# Editing an antibody Fv against an ETS domain

The site on this ETS domain-containing protein from Endopterygota mixes hydrophobic side chains with acidic and basic ones, so a binder must cover nonpolar surface without stranding charges away from water. All structures and outcomes here come from computation on the interface, not from experiment.

Target: MPASDITSGSGQIQLWQFLLELLSDSTNATCITWEGTNGEFKLTDPDEVARRWGERKSKPNMNYDKLSRALR

Starting Fv: VH: EVQLVESGGGLVQPGGSLRLSCAASGFTISSYSMHWVRQAPGKGLEWVASIRTSGGSTSYADSVKGRFTISADTSKNTAYLQMNSLRAEDTAVYYCARGAPMFGNFFLLDSPFEYWGQGTLVTVSS VL: DIQMTQSPSSLSASVGDRVTITCRASQSITSYLAWYQQKPGKAPKLLIYSASSLESGVPSRFSGSRSGTDFTLTISSLQPEDFATYYCQQYYSYYSYTFGQGTKVEIK

Structure prediction before any mutation:
């Protein structure tokens, strides 16, 4: 049951919640994974993470530049 | 506005020690990774050391391991580079730079160096 | 360590020229490559991150691209303020960052 199909059109999910959702499933390691120590993480494919974030928010022009600013 | 101001450079004899400071303003250093990058006269950029927040990790270039120690004092919003057993090849302008942001309680590892100080010169000469 | 081989080491060009600088990584770094511009006596300035993403405030004549482990910085029409030294940097290896040797772009 994909979580994105349940999301209302409100866009209530926050970016940090979305990233934690991806990180909780090790099959997503091709685009995001825990690495280093003490809550350190790596975007192994930052463009794919941005694409998925855009899909979740229904914003098709999301890219890593915009994602990177949101992470700051 | 984000600013990084290095200080503590100077002339030092081989085998000596020096401590560099990087005073940050416009942001809280505990929320970012901090880095030292050096540039020998007429040469390219060489990464030296990195630190990620309290409880995070430090990393060093092979050329400085065991001689240099990076640290941070969040109460002073300042990063430091303690340089021991200095050699002539350590002569360089030393820059500090801000890297990866902390996101909540998590630290993004993959970040370029967006903000740089203007550097401080270290000269190691007899 | 990941070696970054940058070429050419220097080039001479005229205002209006298209300039291309290349950087090759010794192993895959995904898209974790940055390009910096440095003018004499100044700190480096970030131009491009993630191989092709333009930093805020950087003119659109700068662009970056990736093909496997080969990365390219292009200045489509060189301006007087673009005469500088350019460095690539991988940031895939967060425990051992490395820079290319630099490319000095000079006035002809």
């Amino acid at each position: 049951m994909p979580a994105s199909d349940i999301t209302s059109g409100s866009g209530q999910i926050q970016l940090w919640q979305f990233l934690l959702e991806l990180l909780s499933d090790s099959t997503n390691a091709t685009c995001i994974t825990w690495e280093g120590t003490n809550g350190e993480f790596k975007l192994t494919d930052p463009d794919e993470v941005a694409r998925r974030w855009g899909e979740r928010k229904s914003k098709p022009n999301m890219n890593y530049d915009k994602l990177s600013r949101a992470l700051r | 506005e984000v600013q990084l101001v290095e200080s503590g450079g100077g002339l030092v004899q081989p085998g000596g020690s020096l401590r560099l400071s990087c005073a940050a303003s416009g942001f809280t250093i505990s929320s970012y990774s901090m880095h030292w990058v050096r540039q020998a006269p007429g040469k390219g950029l060489e990464w030296v050391a990195s630190i990620r927040t309290s409880g995070g990790s430090t990393s060093y270039a092979d050329s400085v391991k065991g001689r240099f120690t990076i640290s941070a004092d969040t109460s002073k919003n300042t990063a430091y580079l303690q340089m021991n057993s200095l050699r002539a090849e350590d002569t360089a302008v030393y820059y500090c730079a801000r890297g990866a942001p902390m996101f909540g309680n998590f630290f993004l590892l993959d970040s370029p160096f967006e903000y740089w100080g203007q550097g401080t010169l270290v000269t190691v000469s007899s | 360590d990941i070696q970054m081989t940058q070429s050419p080491s220097s080039l001479s060009a005229s205002v209006g020229d298209r300039v291309t600088i290349t950087c090759r990584a010794s192993q895959s770094i995904t898209s974790y490559l940055a390009w910096y511009q440095q003018k004499p006596g100044k700190a480096p300035k970030l131009l491009i991150y993630s191989a092709s993403s333009l930093e805020s405030g950087v003119p659109s004549r700068f662009s970056g691209s990736r093909s496997g482990t080969d990365f390219t910085l292009t200045i489509s029409s060189l301006q007087p303020e673009d005469f500088a030294t350019y460095y690539c940097q991988q940031y895939y290896s967060y425990y051992s960052y490395t820079f290319g040797q630099g490319t000095k772009v000079e006035i002809k």

Numbering is sequential along each chain. Binder residues are marked heavy or light, and all others belong to the target.

## Heavy D110F and S111T

With heavy D110F and S111T, interaction with the target is predicted to be disfavoured relative to the start. CDR-H3 trades a charge for an aromatic ring and gains a methyl group. Neither design can be placed reliably, so contacts offer no explanation, and the start remains the running best.

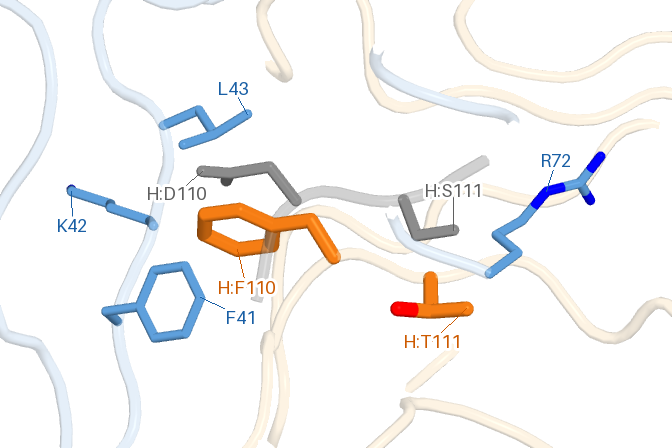
Heavy D110F and S111T (old side chains gray, new orange) are shown with target Phe41, Lys42, Leu43 and Arg72 (blue). These views use one predicted model apiece and draw its polar contacts as dashes; only those that persist from model to model count as bonds in the text.

## Heavy F103V and D110E, light L54E

The model suggests that heavy F103V and D110E with light L54E leave affinity far higher than before. A well-defined pose emerges. In CDR-H3, heavy Val103 sits against hydrophobic Trp16, Phe41 and Leu71, while heavy Glu110 lies along Lys42 and hydrogen bonds to the Leu43 backbone. In CDR-L2, the backbone of light Glu54 bonds to Arg69. All three edits are carried forward, their separate contributions unresolved.

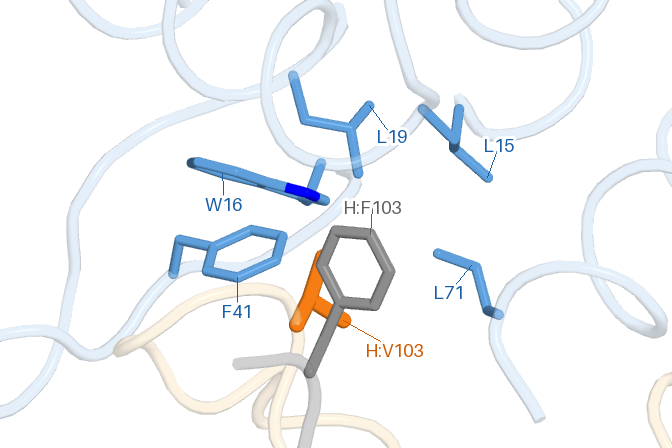
Heavy F103V is shown with target Leu15, Trp16, Leu19, Phe41 and Leu71.

## Heavy G55R

As a variant of the running best, heavy G55R is predicted to be a stronger binder. Glycine at this CDR-H2 position makes no lasting contact, whereas arginine reaches Gly39 in a target loop. The long side chain probably helps by extending the covered surface, and the edit is kept.

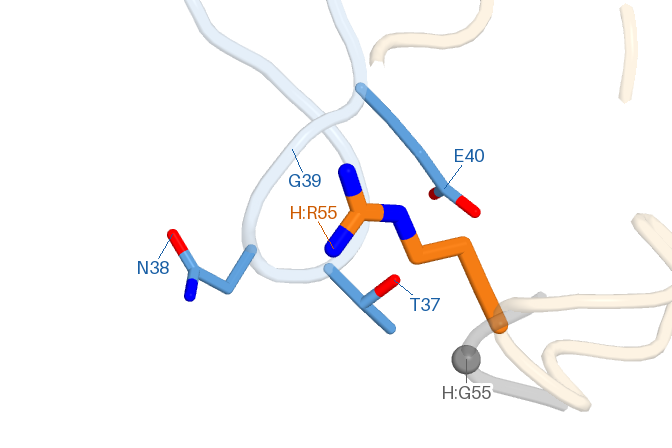
Heavy G55R is shown with target Thr37, Asn38, Gly39 and Glu40.

## Heavy L109F

Under heavy L109F, interaction is expected to be strongly disfavoured. The CDR-H3 leucine fits against Glu35, Glu40 and Phe41 and pairs its backbone with that of Phe41. With phenylalanine, no dependable pose remains, perhaps because the larger ring cannot fit while the backbones stay paired. Leucine is retained.

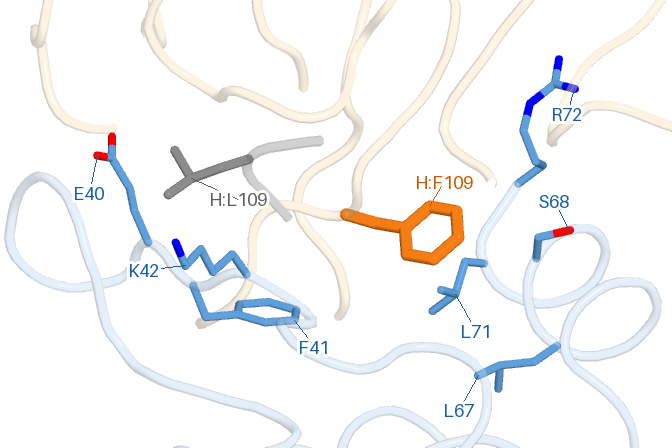
Heavy L109F, laid onto the earlier pose, is shown with target Glu40, Phe41, Lys42, Leu67, Ser68, Leu71 and Arg72.

## Heavy G104D, light S50F and Y94W

Heavy G104D with light S50F and Y94W leaves modelled affinity far lower. Beforehand, heavy Gly104 grazes Trp16, light Ser50 meets Tyr64 and hydrogen bonds to Ser68, and light Tyr94 in CDR-L3 bonds to Glu35. Afterwards, the binder's placement is uncertain. Every edit adds bulk, so crowding is plausible, but none can be singled out. The candidate is dropped.

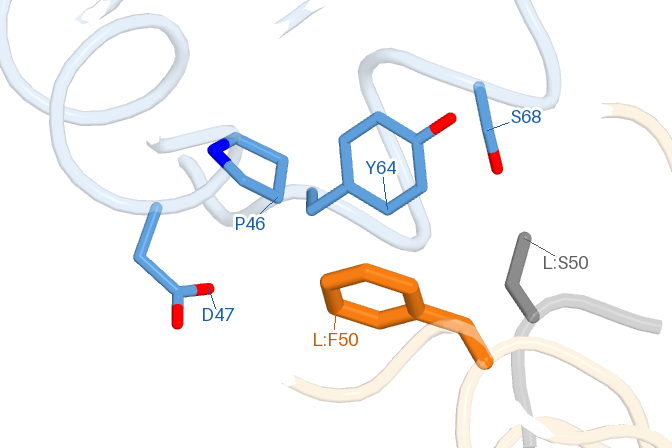
Light S50F is shown with target Pro46, Asp47, Tyr64 and Ser68.

## Heavy V103F and E110D

The double reversion heavy V103F and E110D is computed to be a much weaker binder. Heavy Phe103 gains Leu15 and Leu19 but leaves Phe41, and heavy Asp110 forms a salt bridge with Lys42 but lacks the Leu43 backbone bond. Light Tyr92 picks up Lys42, while heavy Leu108 loses Lys42 and Leu43, and heavy Arg55 loses Gly39. The retained valine and glutamate, taken together, appear to seat CDR-H3 better along the target strand.

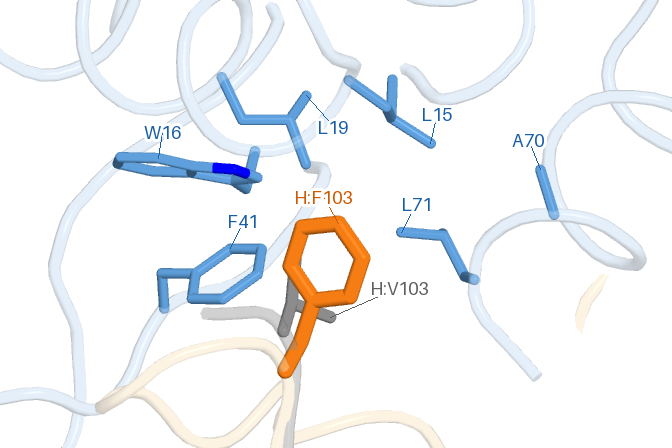
Heavy V103F is shown with target Leu15, Trp16, Leu19, Phe41, Ala70 and Leu71.

## Heavy T53P and F107Y

With heavy T53P and F107Y, interaction is predicted to be favoured. Heavy Tyr107 preserves the backbone bonds to Gly39 and Phe41 and adds contact with Glu40, which heavy Arg55 now also reaches. Heavy position 53 has no persistent contact either way, although proline may stiffen CDR-H2. Either edit could account for the gain, and both are kept.

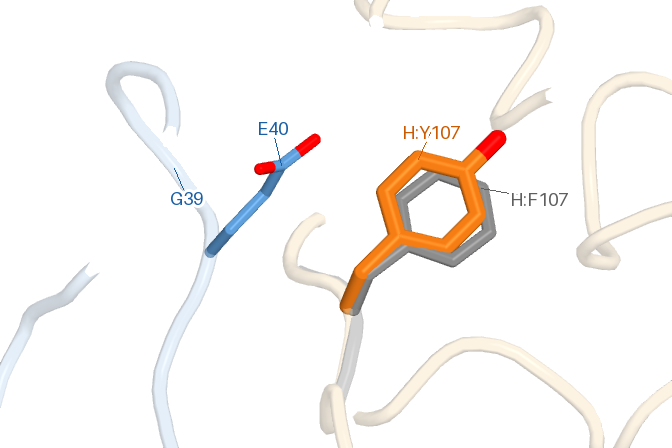
Heavy F107Y is shown with target Gly39 and Glu40.

## Heavy L109F, light S31I

The model suggests that heavy L109F with light S31I leaves affinity far lower. Heavy Leu109 had paired with Phe41 and light Ser31 in CDR-L1 had touched Tyr64, but this candidate has no trustworthy pose and is discarded. Heavy L109F alone behaves similarly, so little is learned about the isoleucine.

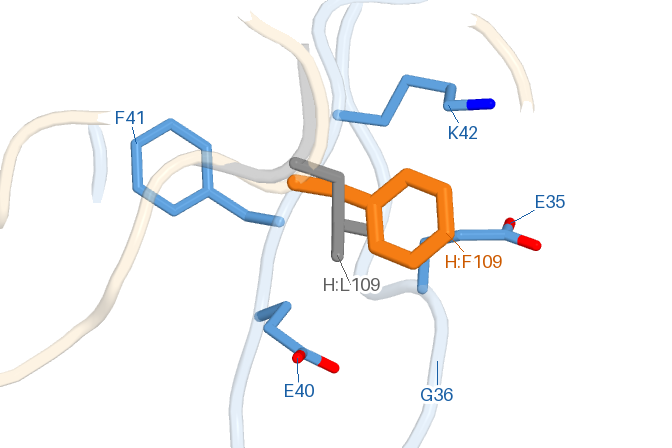
Heavy L109F is shown with target Glu35, Gly36, Glu40, Phe41 and Lys42.

## Light Y32F and S50A

Light Y32F with S50A gives a stronger predicted binder. Each edit removes a hydroxyl. Light Phe32 in CDR-L1 exchanges a hydrogen bond to the Leu43 backbone for packing against that residue, keeping Pro46 and Tyr64. Light Ala50 in CDR-L2 gives up the Ser68 bond but stays on Tyr64, which light Ser31 no longer touches. This patch seems to suit nonpolar contact, and both edits are carried forward.

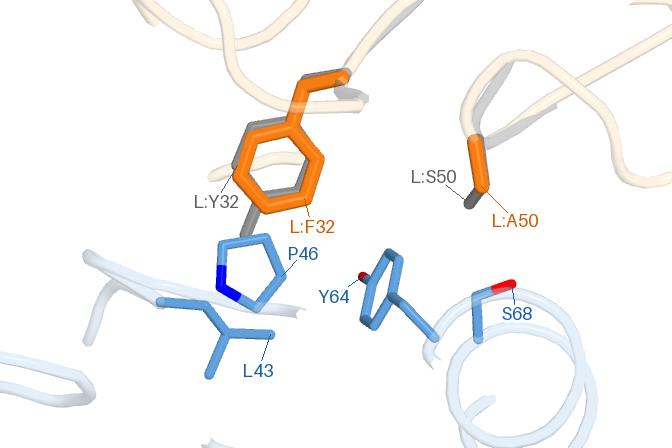
Light Y32F and S50A are shown with target Leu43, Pro46, Tyr64 and Ser68.

## Heavy S57L and Y107L

Under heavy S57L and Y107L, interaction is expected to be strongly disfavoured. Heavy Leu107 keeps the tyrosine's backbone bonds and Glu40 contact. In CDR-H2, however, heavy Leu57 touches Thr37 instead of hydrogen bonding to Glu40, and heavy Arg55 loses Asn38, Gly39 and Glu40. A looser hold on this target loop is a likely cause, though either edit could produce it. Neither is kept.

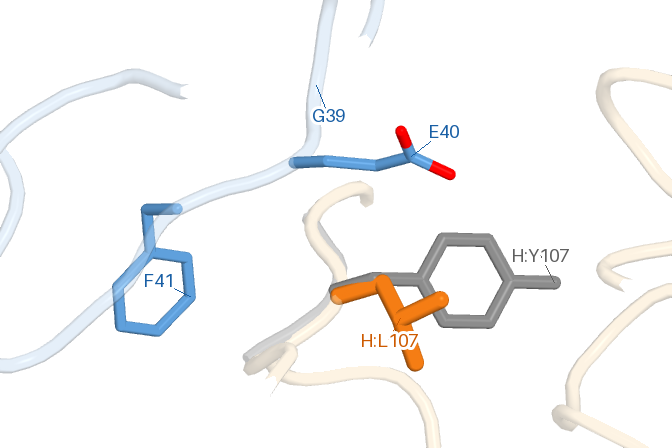
Heavy Y107L is shown with target Gly39, Glu40 and Phe41.

## Heavy Y107F and E110D

Heavy Y107F and E110D leave computed affinity far lower. Heavy Phe107 retains the tyrosine's contacts, and heavy Asp110 keeps the Leu43 bond while replacing packing against Lys42 with a salt bridge. Lys42 passes from heavy Leu108 to light Tyr92, heavy Arg55 loses Asn38, and heavy Ser57 gains Thr37. The shorter acid may reposition the lysine unfavourably, but the lost hydroxyl could also matter. The running best stands.

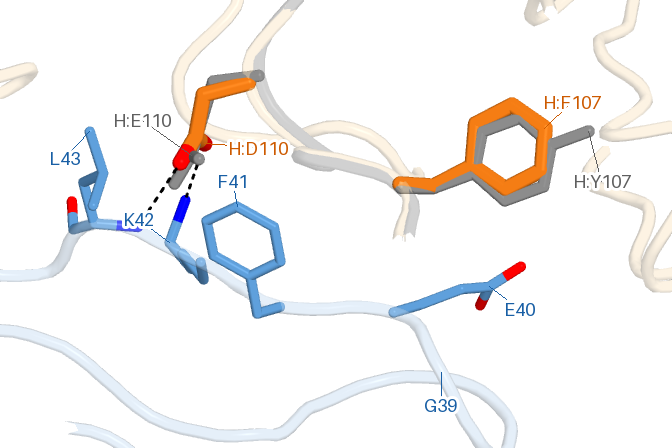
Heavy Y107F and E110D are shown with target Gly39 through Leu43.

## Heavy Y107F and E110D, light F32Y

Combining heavy Y107F and E110D with light F32Y gives a much weaker predicted binder than the running best. Light Tyr32 regains its Leu43 bond, and heavy Asp110 engages Lys42 and Leu43. Yet Lys42 again shifts from heavy Leu108 to light Tyr92, heavy Phe107 and Arg55 lose Glu40, and light Tyr94 loses its Glu35 bond. Restoring the light-chain hydroxyl does not offset the heavy-chain pair, and the candidate is dropped.

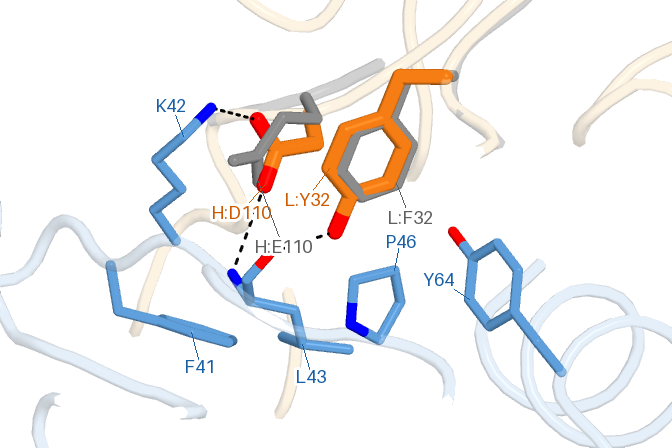
Light F32Y and heavy E110D are shown with target Phe41, Lys42, Leu43, Pro46 and Tyr64.

## Heavy E110A, light Y49F and S52P

With heavy E110A and light Y49F and S52P, modelled interaction is strongly disfavoured. Heavy Ala110 only brushes Lys42 and loses the Leu43 bond, while Lys42 leaves heavy Leu108 for heavy Leu109 and light Tyr92. In the framework, light Phe49 keeps Ser68 and Arg72 but loses Arg69. Light position 52 remains marginal to Asp65. Truncating the glutamate plausibly contributes, but is not isolated. None of the edits is kept.

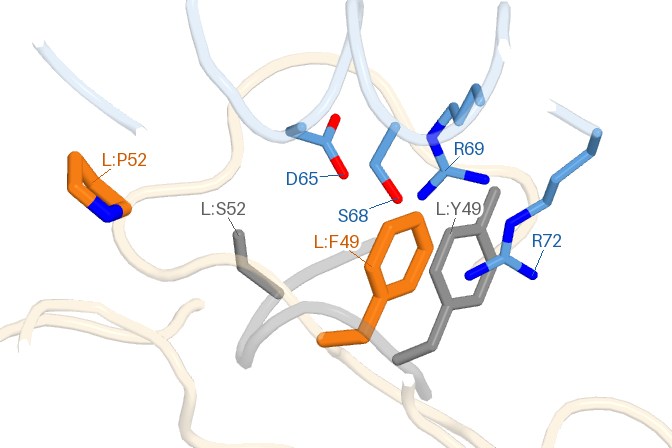
Light Y49F and S52P are shown with target Asp65, Ser68, Arg69 and Arg72.

## Light E54T

The model suggests that light E54T leaves affinity about where it was. The backbone bond from light Glu54 to Arg69 disappears, and threonine makes no stable contact, so that bond and the negative charge seem to contribute little. The running best keeps glutamate.

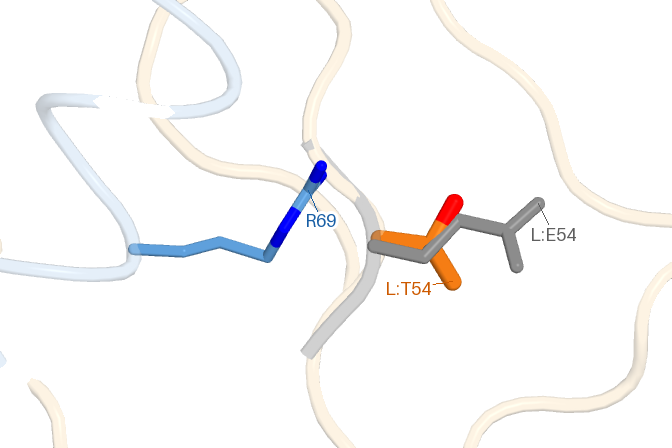
Light E54T is shown with target Arg69.

## Heavy R55D and F106M

As a variant of the running best, heavy R55D with F106M is predicted to bind far more weakly. Heavy Asp55 loses the arginine's contacts with Asn38, Gly39 and Glu40, possibly through shorter reach and repulsion by Glu40. Heavy Met106 keeps Leu20, Trp34 and Phe41, exchanging Gly39 for Leu23. Heavy Ser57 loses its Glu40 bond and heavy Leu108 loses Lys42 and Leu43. New contacts elsewhere with Leu71 and Asp65 apparently do not compensate, and both edits are dropped.

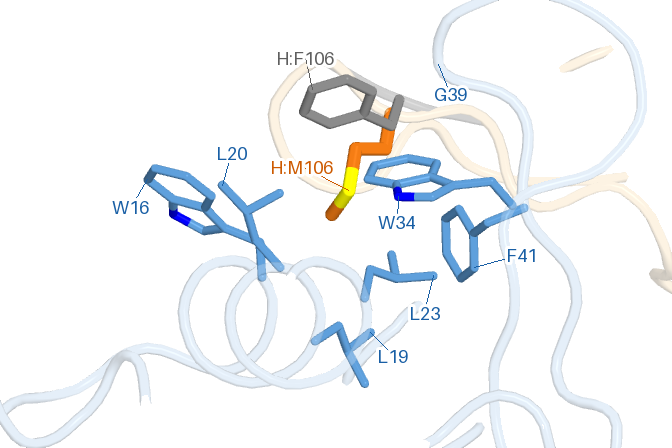
Heavy F106M is shown with target Trp16, Leu19, Leu20, Leu23, Trp34, Gly39 and Phe41.

## The combined edits

The overall best carries heavy T53P, G55R, F103V, F107Y and D110E with light Y32F, S50A and L54E. It has a well-defined modelled interface and is predicted to bind far better than the start.

Final Fv: VH: EVQLVESGGGLVQPGGSLRLSCAASGFTISSYSMHWVRQAPGKGLEWVASIRPSRGSTSYADSVKGRFTISADTSKNTAYLQMNSLRAEDTAVYYCARGAPMVGNFYLLESPFEYWGQGTLVTVSS VL: DIQMTQSPSSLSASVGDRVTITCRASQSITSFLAWYQQKPGKAPKLLIYAASSEESGVPSRFSGSRSGTDFTLTISSLQPEDFATYYCQQYYSYYSYTFGQGTKVEIK

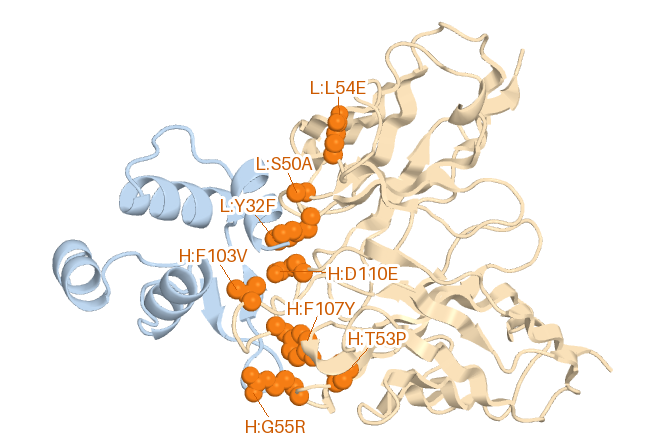
The whole complex is shown with the target pale blue, the binder pale orange and side chains that differ from the start as orange spheres.

## What the predictions favour

The predictions favour a CDR-H3 that runs along the target from Gly39 to Leu43, with backbone pairing through heavy Tyr107 and Leu109. Heavy Val103 and Phe106 cover the hydrophobic surface around Phe41, while heavy Leu108 and the long acidic Glu110 hold Lys42. In CDR-H2, heavy Arg55 supplies reach to the target loop, where heavy Arg52 and Ser57 provide a salt bridge and hydrogen bond to Glu40.

On the light chain, nonpolar Phe32 and Ala50 are favoured as a pair beside target Tyr64, and light position 54 accepts glutamate or threonine. Light Tyr94 bonds to Glu35, while light Glu55 and heavy Glu114, both unedited, balance Arg72.

The clearest thing to avoid is phenylalanine at heavy 109. Shortening heavy Glu110, enlarging heavy Val103, or placing an acid at heavy 55 or leucine at heavy 57 also accompanies large predicted losses, though only in combined edits. An added salt bridge or hydrogen bond appears to be a poor trade when the packing along the target strand and loop suffers.